# A minibinder on the surface of SecB

The surface this binder covers on SecB, a bacterial protein-export chaperone, is made of helices, a short stretch of strand and neighbouring loops. The binder is a helical miniprotein of 81 residues.

Target sequence: MVQQKTQKPEETEKKEAVKSEGPEFAIQRLYVKDLSLETPNTPKIFLEAWEPQMNMDIGTDAGLVLEEGVREVVLKVTVTVKVKDKVAFLVEVKQAGIFMLKGFTEEQLHHMLGSFCPNILYPYAREVVTDAVVRAGFPQLYLAPVNFDALYEQQKEAKAKSAKKE

Starting binder: QSEEEELKRQKELFKKKMKEAKEEYEELKEKGKLGEAEVEMYENIMEEAQKLYEKYAAQGKSPIFAIIMLYMLFYLLKQAQ

Predicted complex (target, then binder):
Amino acid sequence: MVQQKTQKPEETEKKEAVKSEGPEFAIQRLYVKDLSLETPNTPKIFLEAWEPQMNMDIGTDAGLVLEEGVREVVLKVTVTVKVKDKVAFLVEVKQAGIFMLKGFTEEQLHHMLGSFCPNILYPYAREVVTDAVVRAGFPQLYLAPVNFDALYEQQKEAKAKSAKKE
Amino acid sequence: QSEEEELKRQKELFKKKMKEAKEEYEELKEKGKLGEAEVEMYENIMEEAQKLYEKYAAQGKSPIFAIIMLYMLFYLLKQAQ
Repeated sequence: MVQQKTQKPEETEKKEAVKSEGPEFAIQRLYVKDLSLETPNTPKIFLEAWEPQMNMDIGTDAGLVLEEGVREVVLKVTVTVKVKDKVAFLVEVKQAGIFMLKGFTEEQLHHMLGSFCPNILYPYAREVVTDAVVRAGFPQLYLAPVNFDALYEQQKEAKAKSAKKE
Repeated sequence: QSEEEELKRQKELFKKKMKEAKEEYEELKEKGKLGEAEVEMYENIMEEAQKLYEKYAAQGKSPIFAIIMLYMLFYLLKQAQ
């Protein structure tokens, strides 16, 4: 398949048409920063009936600034699947993107980095995890959708409670 | 008065932009221009923008974050062409 997303800018110069009133946003690059796959109980785990119990853990990091208005956002998705209390596989992906984010207030920027950007990254991370699971020889699993706005609000509230504990 | 007019303008703007984004998204999808991850990404953004709009509208507050999400969605859709 030759449908390759080139890393070159698109030939269309239509960015200006969509930013008449607002801040600027662009995805400059999407990449897998890290991927690990472990199958600690193969081959014997394949003898068990396939009754998977999945746990998914999600983290985000937006701290690396490349230049003014341009930073890396990393979404870490860790999926552990067990069968009869034995680990069938563990997959961890760090799905990254370089985002241009200019013209936002500080509050808007934090919301973008904590919710919107991870929301963009998650489908790509899910694709990586899904491929790794099939490559590991296990039946395909579907990752649940994630409400990143709710996660962002929870983290913001928890931080506020910690600050009041002074 | 001018605050109420601005809120009404923002609500009308959100509805217009959401309709335009859905139309452009469906066109790209039918042309086969979007991979599976991109389809999921765009649908998630539209769903989140709509939920955020409804949340703030129910509170009588400006839907500015939902509008921002739509401008960014539109930016992404134009890049996909």

Every structure and outcome here is computed, and none is confirmed by experiment. Each candidate is made from, and compared with, the baseline, meaning the best design so far.

## Helix 2 and the target's helical face

Q: Is L13→E/A37→V predicted to engage SecB better than the starting design?

A: Yes, and it becomes the baseline. The starting design has no reliable placement on SecB, whereas V37, on binder helix 2, now rests against target P123, Y124 and E127. Valine plausibly fills space that alanine cannot. E13, on helix 1, makes no lasting contact, but neither mutation is tested alone, so the credit belongs to the pair.

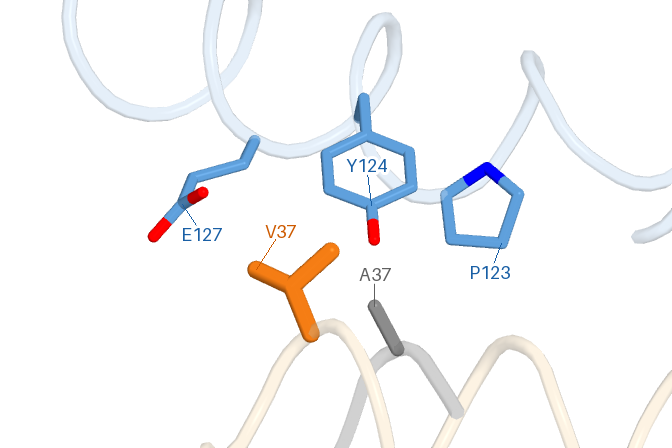
A37→V beside target P123, Y124 and E127, with the old side chain gray, the new one orange and target residues blue. Only one of the repeated predictions is pictured each time, with dashes for its possible hydrogen bonds; the description keeps to bonds found in a majority of the models.

## Around the hydrophobic patch

Q: Does N44→F/M72→V damage the modelled interface?

A: Yes, predicted binding suffers badly. In the baseline, N44 on binder helix 2 grazes target N119 and P123, while M72 on helix 3 lies on a hydrophobic patch of target F25, F104, M112 and F116. The candidate cannot be placed with confidence, and this result alone does not say which mutation is responsible.

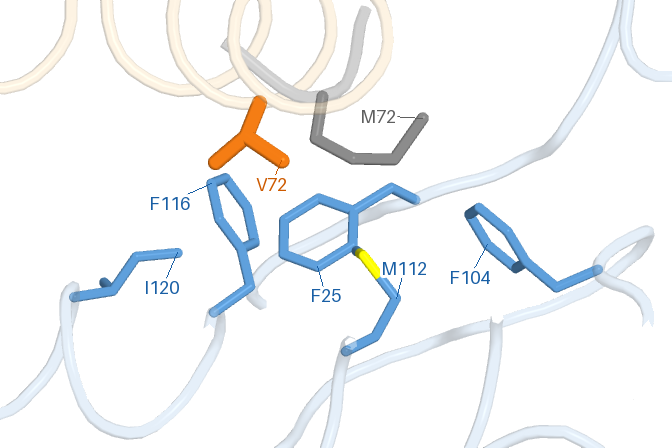
M72→V with target F25, F104, M112, F116 and I120.

Q: What is the binding verdict on M72→V alone?

A: Indifferent: no real change is predicted, so the baseline stays. Valine keeps target F25 and F116 while losing F104 and M112, and a smaller hydrophobic side chain apparently suffices. This implicates N44→F in the previous loss, at least alongside V72, perhaps because the ring is too bulky.

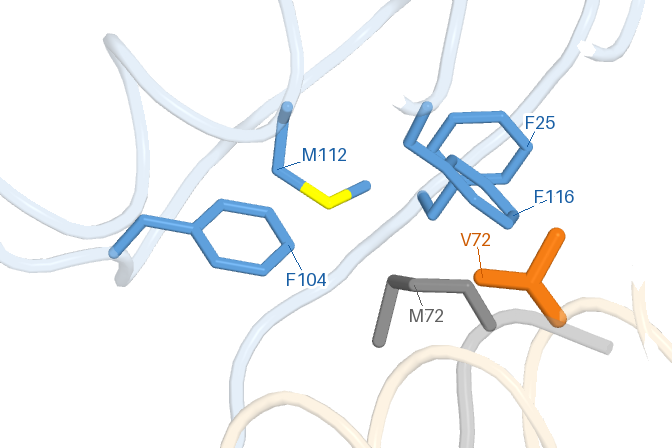
M72→V with target F25, F104, M112 and F116.

Q: How does M72→Q alter recognition of the target?

A: Predicted recognition worsens. Methionine's fit against the patch gives way to an uncertain placement. Glutamine is similar in length, so the likely problem is polarity: an amide is costly to bury among aromatic rings without hydrogen-bond partners.

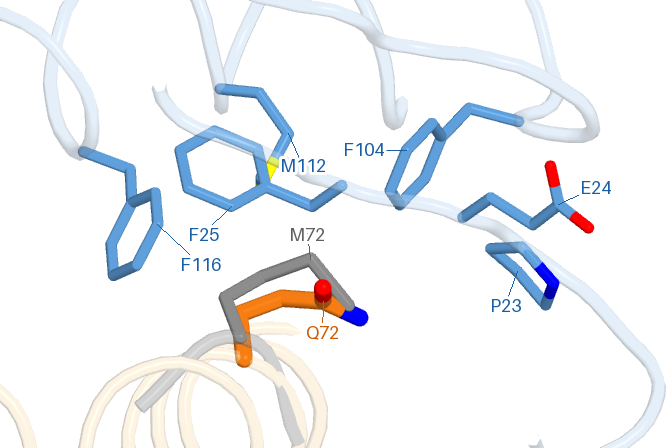
M72→Q with target F25, F104, M112 and F116.

## Helix 1 and the charges of helix 2

Q: Is predicted binding worse or better with R9→I?

A: Neither, and R9 stays. This position on binder helix 1 has no consistent contact with SecB as arginine or isoleucine, which probably explains why trading a charge for a hydrocarbon matters so little.

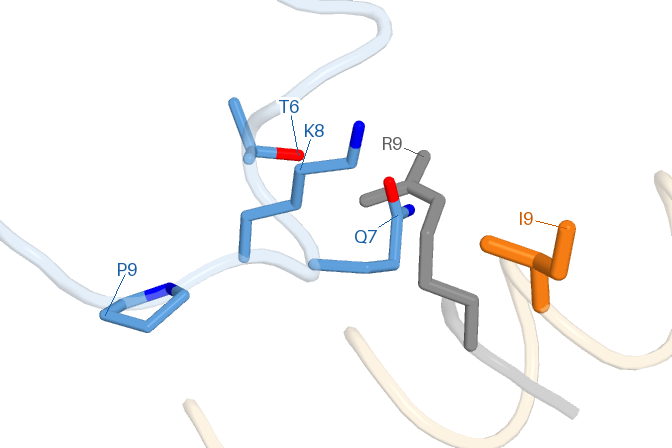
R9→I with target T6, Q7, K8 and P9.

Q: Would E40→D be preferred over the baseline?

A: Yes, it is predicted to bind better and is carried forward. E40 on binder helix 2 lies against target P123 and R126, forming a salt bridge with the arginine. Aspartate keeps the bridge and the P123 contact, the binder shifts, and its N44 gains a hydrogen bond to target N119. The shorter acid may let the helix settle more favorably.

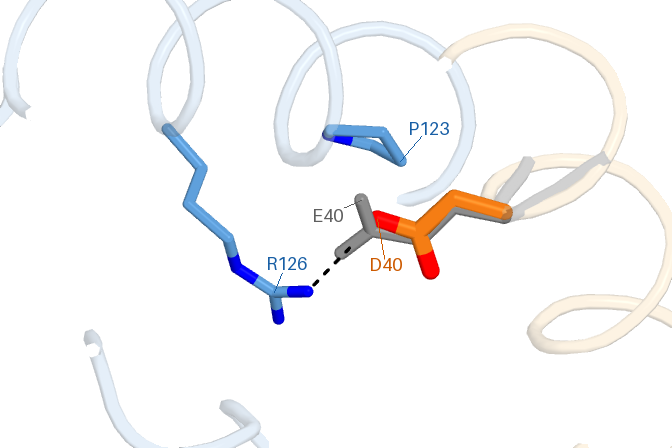
E40→D with target P123 and R126.

Q: Is E38→V expected to harm the interface?

A: Yes, predicted binding falls steeply. E38 on binder helix 2 only brushes target Y124, yet with valine the binder has no dependable placement. So light a contact does not explain the loss. The missing charge or valine's weaker preference for helices might contribute.

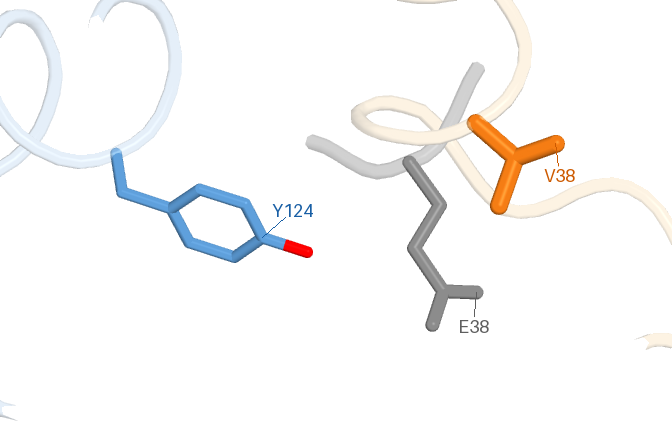
E38→V with target Y124.

## The packing faces of helices 2 and 3

Q: What is the verdict on I68→M/M69→Q?

A: Indifferent: predicted binding is about the same, and neither mutation is kept. On binder helix 3, I68 meets target Q108, and methionine also reaches P23 and F104. Position 69 touches target F116 either way. The extra reach brings no net gain, although opposing effects could be cancelling.

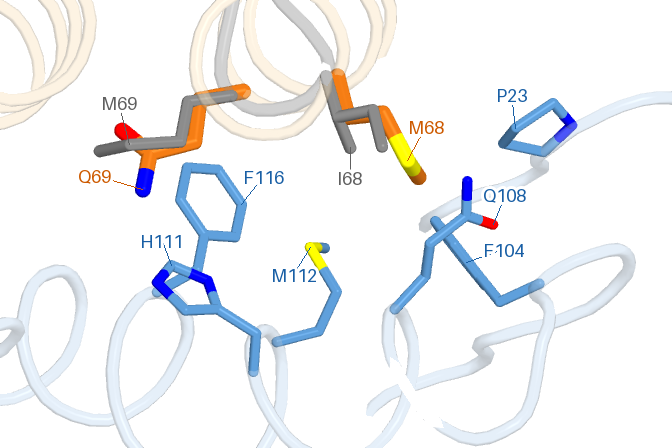
I68→M/M69→Q with target P23, F104, Q108 and F116.

Q: How does F65→L change the way the binder recognises SecB?

A: Modelled recognition worsens. F65 on binder helix 3 sits against target H111 and M112, while leucine retains only H111. The broad aromatic ring seems to span this surface better than a smaller, branched side chain.

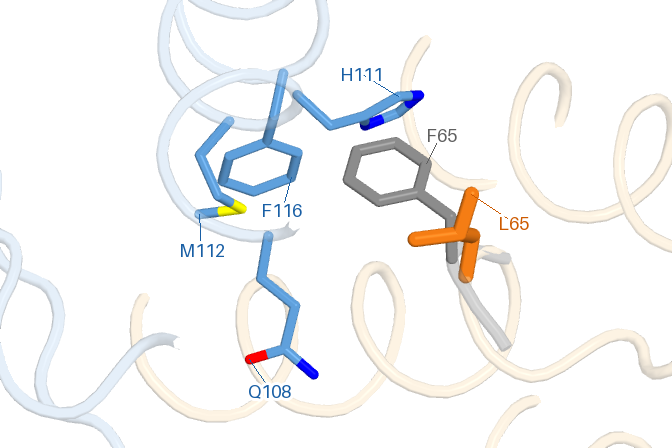
F65→L with target Q108, H111, M112 and F116.

Q: Is binding expected to be worse or better with M72→I/L76→W?

A: Far worse. In the baseline, binder M72 covers the hydrophobic patch and target P23, while L76, one turn along, meets target F25, I27 and I120. The candidate finds no convincing placement. Since position 72 tolerates valine, crowding by tryptophan is a reasonable suspicion, but neither mutation is isolated.

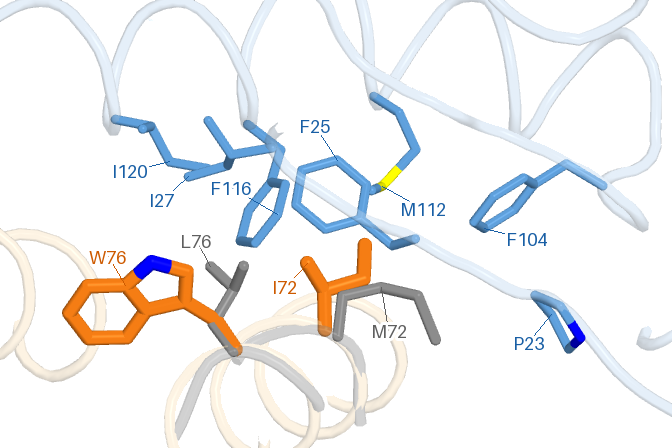
M72→I/L76→W laid onto the baseline's pose, with target F25, I27, F104, M112, F116 and I120.

Q: Would M41→I engage the target better than the baseline does?

A: No, the baseline is predicted to bind better. M41 on binder helix 2 contacts target I120 and P123, and isoleucine trades I120 for Y124. The binder shifts, and its V37 loses target P123. Methionine's long, flexible chain may reach where a branched one cannot.

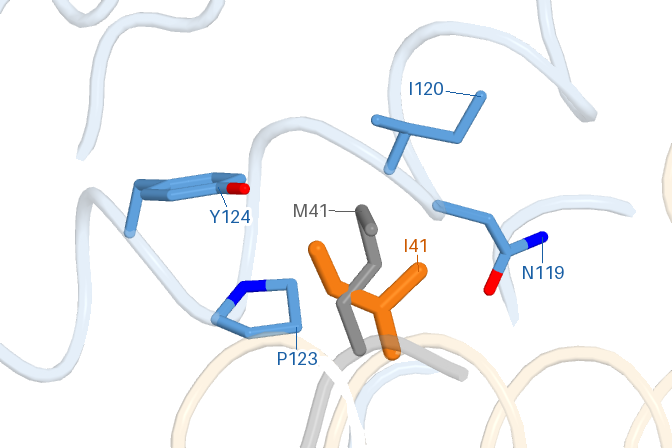
M41→I with target N119, I120, P123 and Y124.

Q: Does M41→P/F65→I damage the computed interface?

A: Yes, predicted binding suffers severely. Binder M41 normally rests on target I120 and P123, and F65 on target H111 and M112, but this candidate has no trustworthy placement. Proline tends to disrupt helices and isoleucine lacks the ring's breadth, so either or both could be responsible.

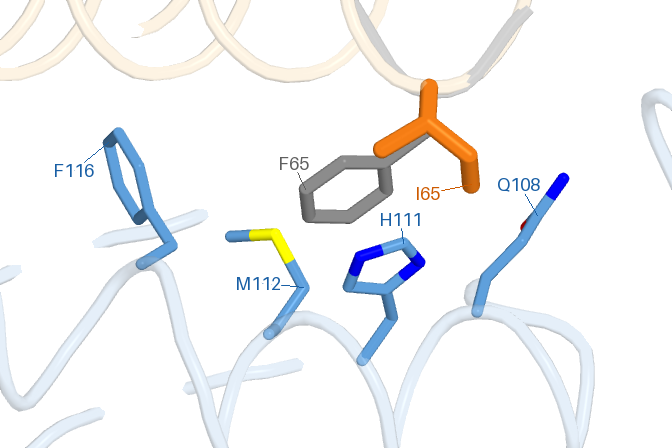
F65→I laid onto the baseline's pose, with target Q108, H111, M112 and F116.

Q: What is the binding verdict on F65→S?

A: Unfavorable: weaker binding is predicted. Serine loses target M112 and only skims H111, and the binder moves. As with leucine, the result suggests that this position benefits from a large, flat side chain.

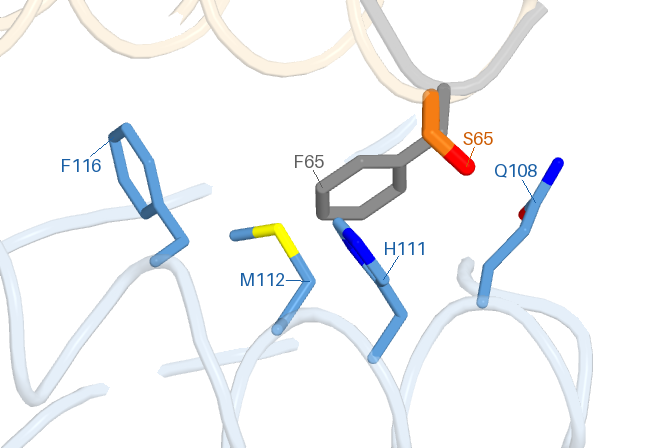
F65→S with target Q108, H111, M112 and F116.

## Polar contacts of helices 2 and 3

Q: How does K55→R affect recognition?

A: Predicted recognition is essentially unchanged, and K55 stays. Both side chains form a salt bridge from binder helix 2 to target D149, so either form of positive charge appears to serve.

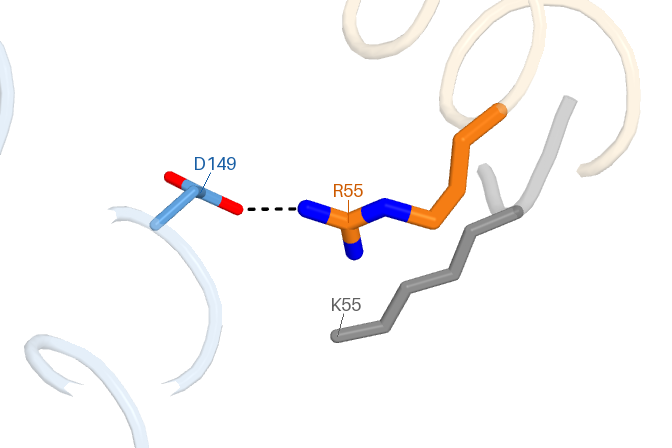
K55→R with target D149.

Q: Is modelled binding worse or better with Y75→I?

A: Better, and this is the new baseline. Y75 on binder helix 3 donates a hydrogen bond to the backbone of target P23, whereas isoleucine only lightly touches P23 and F25. These contacts do not explain the gain, but they show that a design can lose a hydrogen bond and still improve.

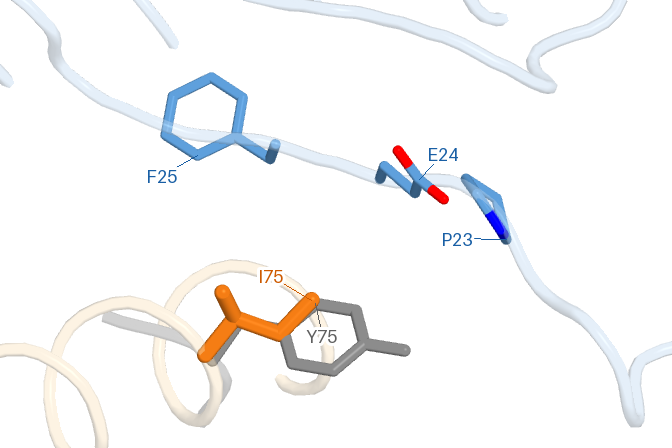
Y75→I with target P23, E24 and F25.

## Across the two contact helices

Q: Would E38→S/F65→L be preferred over the baseline?

A: No, the baseline is predicted to bind far better. Binder position 38 still grazes target Y124, while position 65 keeps target Q108 and H111 but loses E107. Elsewhere, binder I45 loses target N119, and binder Q79 loses its hydrogen bond to the backbone of target F25. F65→L alone is unfavorable on an earlier baseline, and removing E38 may add to the cost.

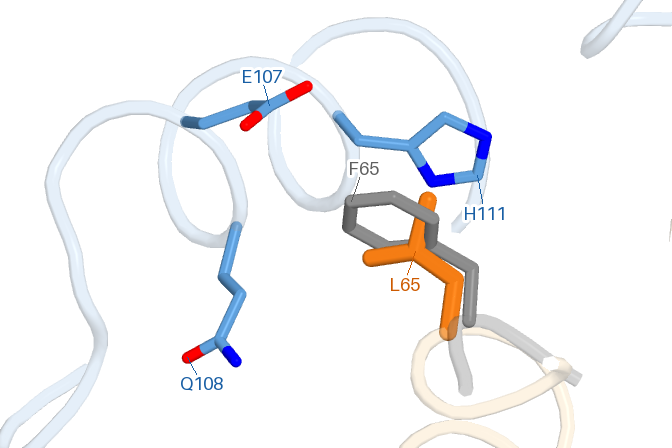
F65→L with target E107, Q108 and H111.

Q: Is I45→L/M72→V expected to harm the interface?

A: No, predicted binding benefits, and both mutations are kept. Leucine at position 45 of binder helix 2 retains target F116 and N119 and adds I120. V72 now covers target F25, F104, M112 and F116, just as methionine does. Binder I68 gains target F104, and binder Y71 settles against target P23, hydrogen-bonding to its backbone. The earlier neutral result for M72→V hints that leucine or the combination matters, but the baseline has since changed.

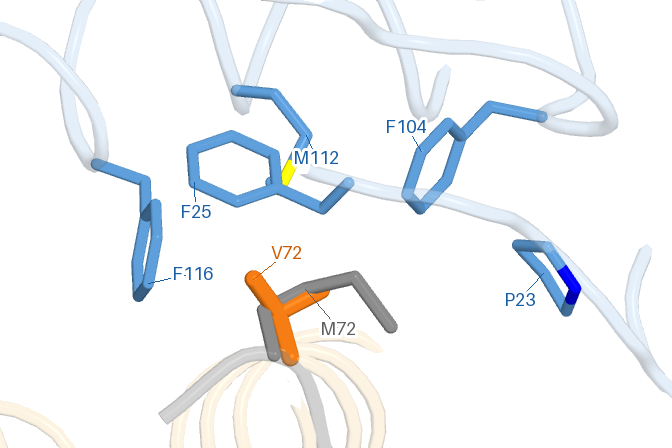
M72→V with target P23, F25, F104, M112 and F116.

Q: What is the verdict on Y71→Q/L73→I?

A: Favorable: stronger binding is predicted, and the pair is adopted. Y71 on binder helix 3 lies against target G22 and P23 and hydrogen-bonds to the backbone of E21 and P23. Glutamine keeps only the packing against P23. At binder position 73, isoleucine turns a glancing touch on target F116 into firm contact, while binder F65 exchanges target E107 for M112. Closer hydrophobic packing may outweigh the lost bonds, though the two mutations' effects cannot be separated.

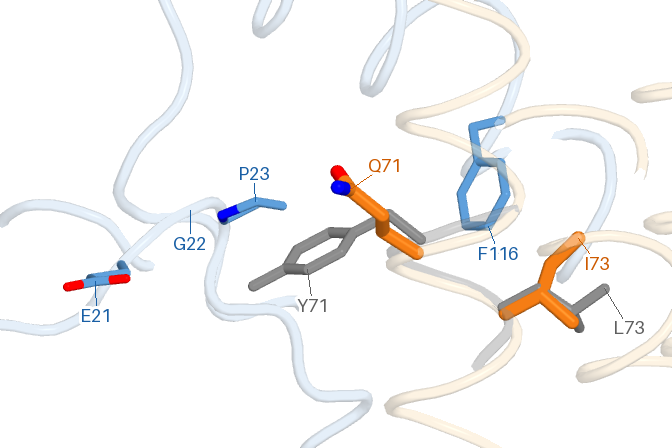
Y71→Q/L73→I with target E21, G22, P23 and F116.

## The whole interface

This last candidate is the best overall, with a confidently modelled interface and far better predicted binding than the start. It carries L13→E/A37→V/E40→D/I45→L/Y71→Q/M72→V/L73→I/Y75→I.

Final binder: QSEEEELKRQKEEFKKKMKEAKEEYEELKEKGKLGEVEVDMYENLMEEAQKLYEKYAAQGKSPIFAIIMLQVIFILLKQAQ

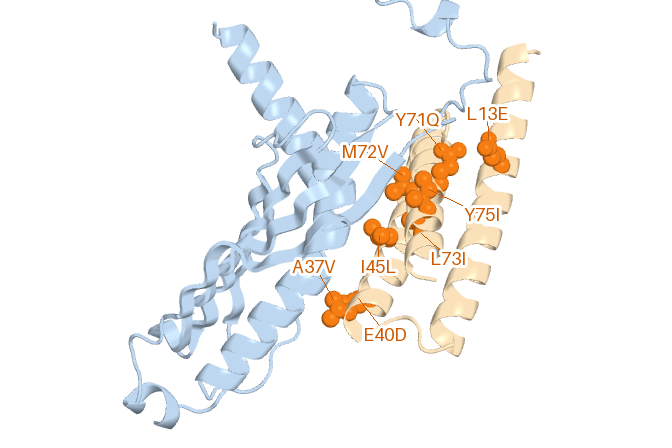
The final complex, with the target pale blue, the binder pale orange and side chains that differ from the start as orange spheres.

The predictions favor a binder whose helix 3 lays hydrophobic side chains over target F25, F104, M112 and F116. That means valine or methionine at binder position 72, supported by I68, M69, I73 and L76, and phenylalanine at 65 against target H111 and M112. At position 75, isoleucine is preferred to tyrosine.

On binder helix 2, they favor V37, a flexible M41 and L45 along the target surface from F116 to E127. Polar contacts complete the fit: the binder's short acid D40 pairs with target R126, its N44 with target N119, its lysine or arginine at 55 with target D149, and its Q79, on helix 3, with the backbone of target F25.

The predictions argue against glutamine at binder position 72, smaller side chains at 65, isoleucine at 41 and replacing E38, however light its contact looks. Phenylalanine at 44, tryptophan at 76 and proline at 41 also look best avoided, although each appears only alongside another mutation.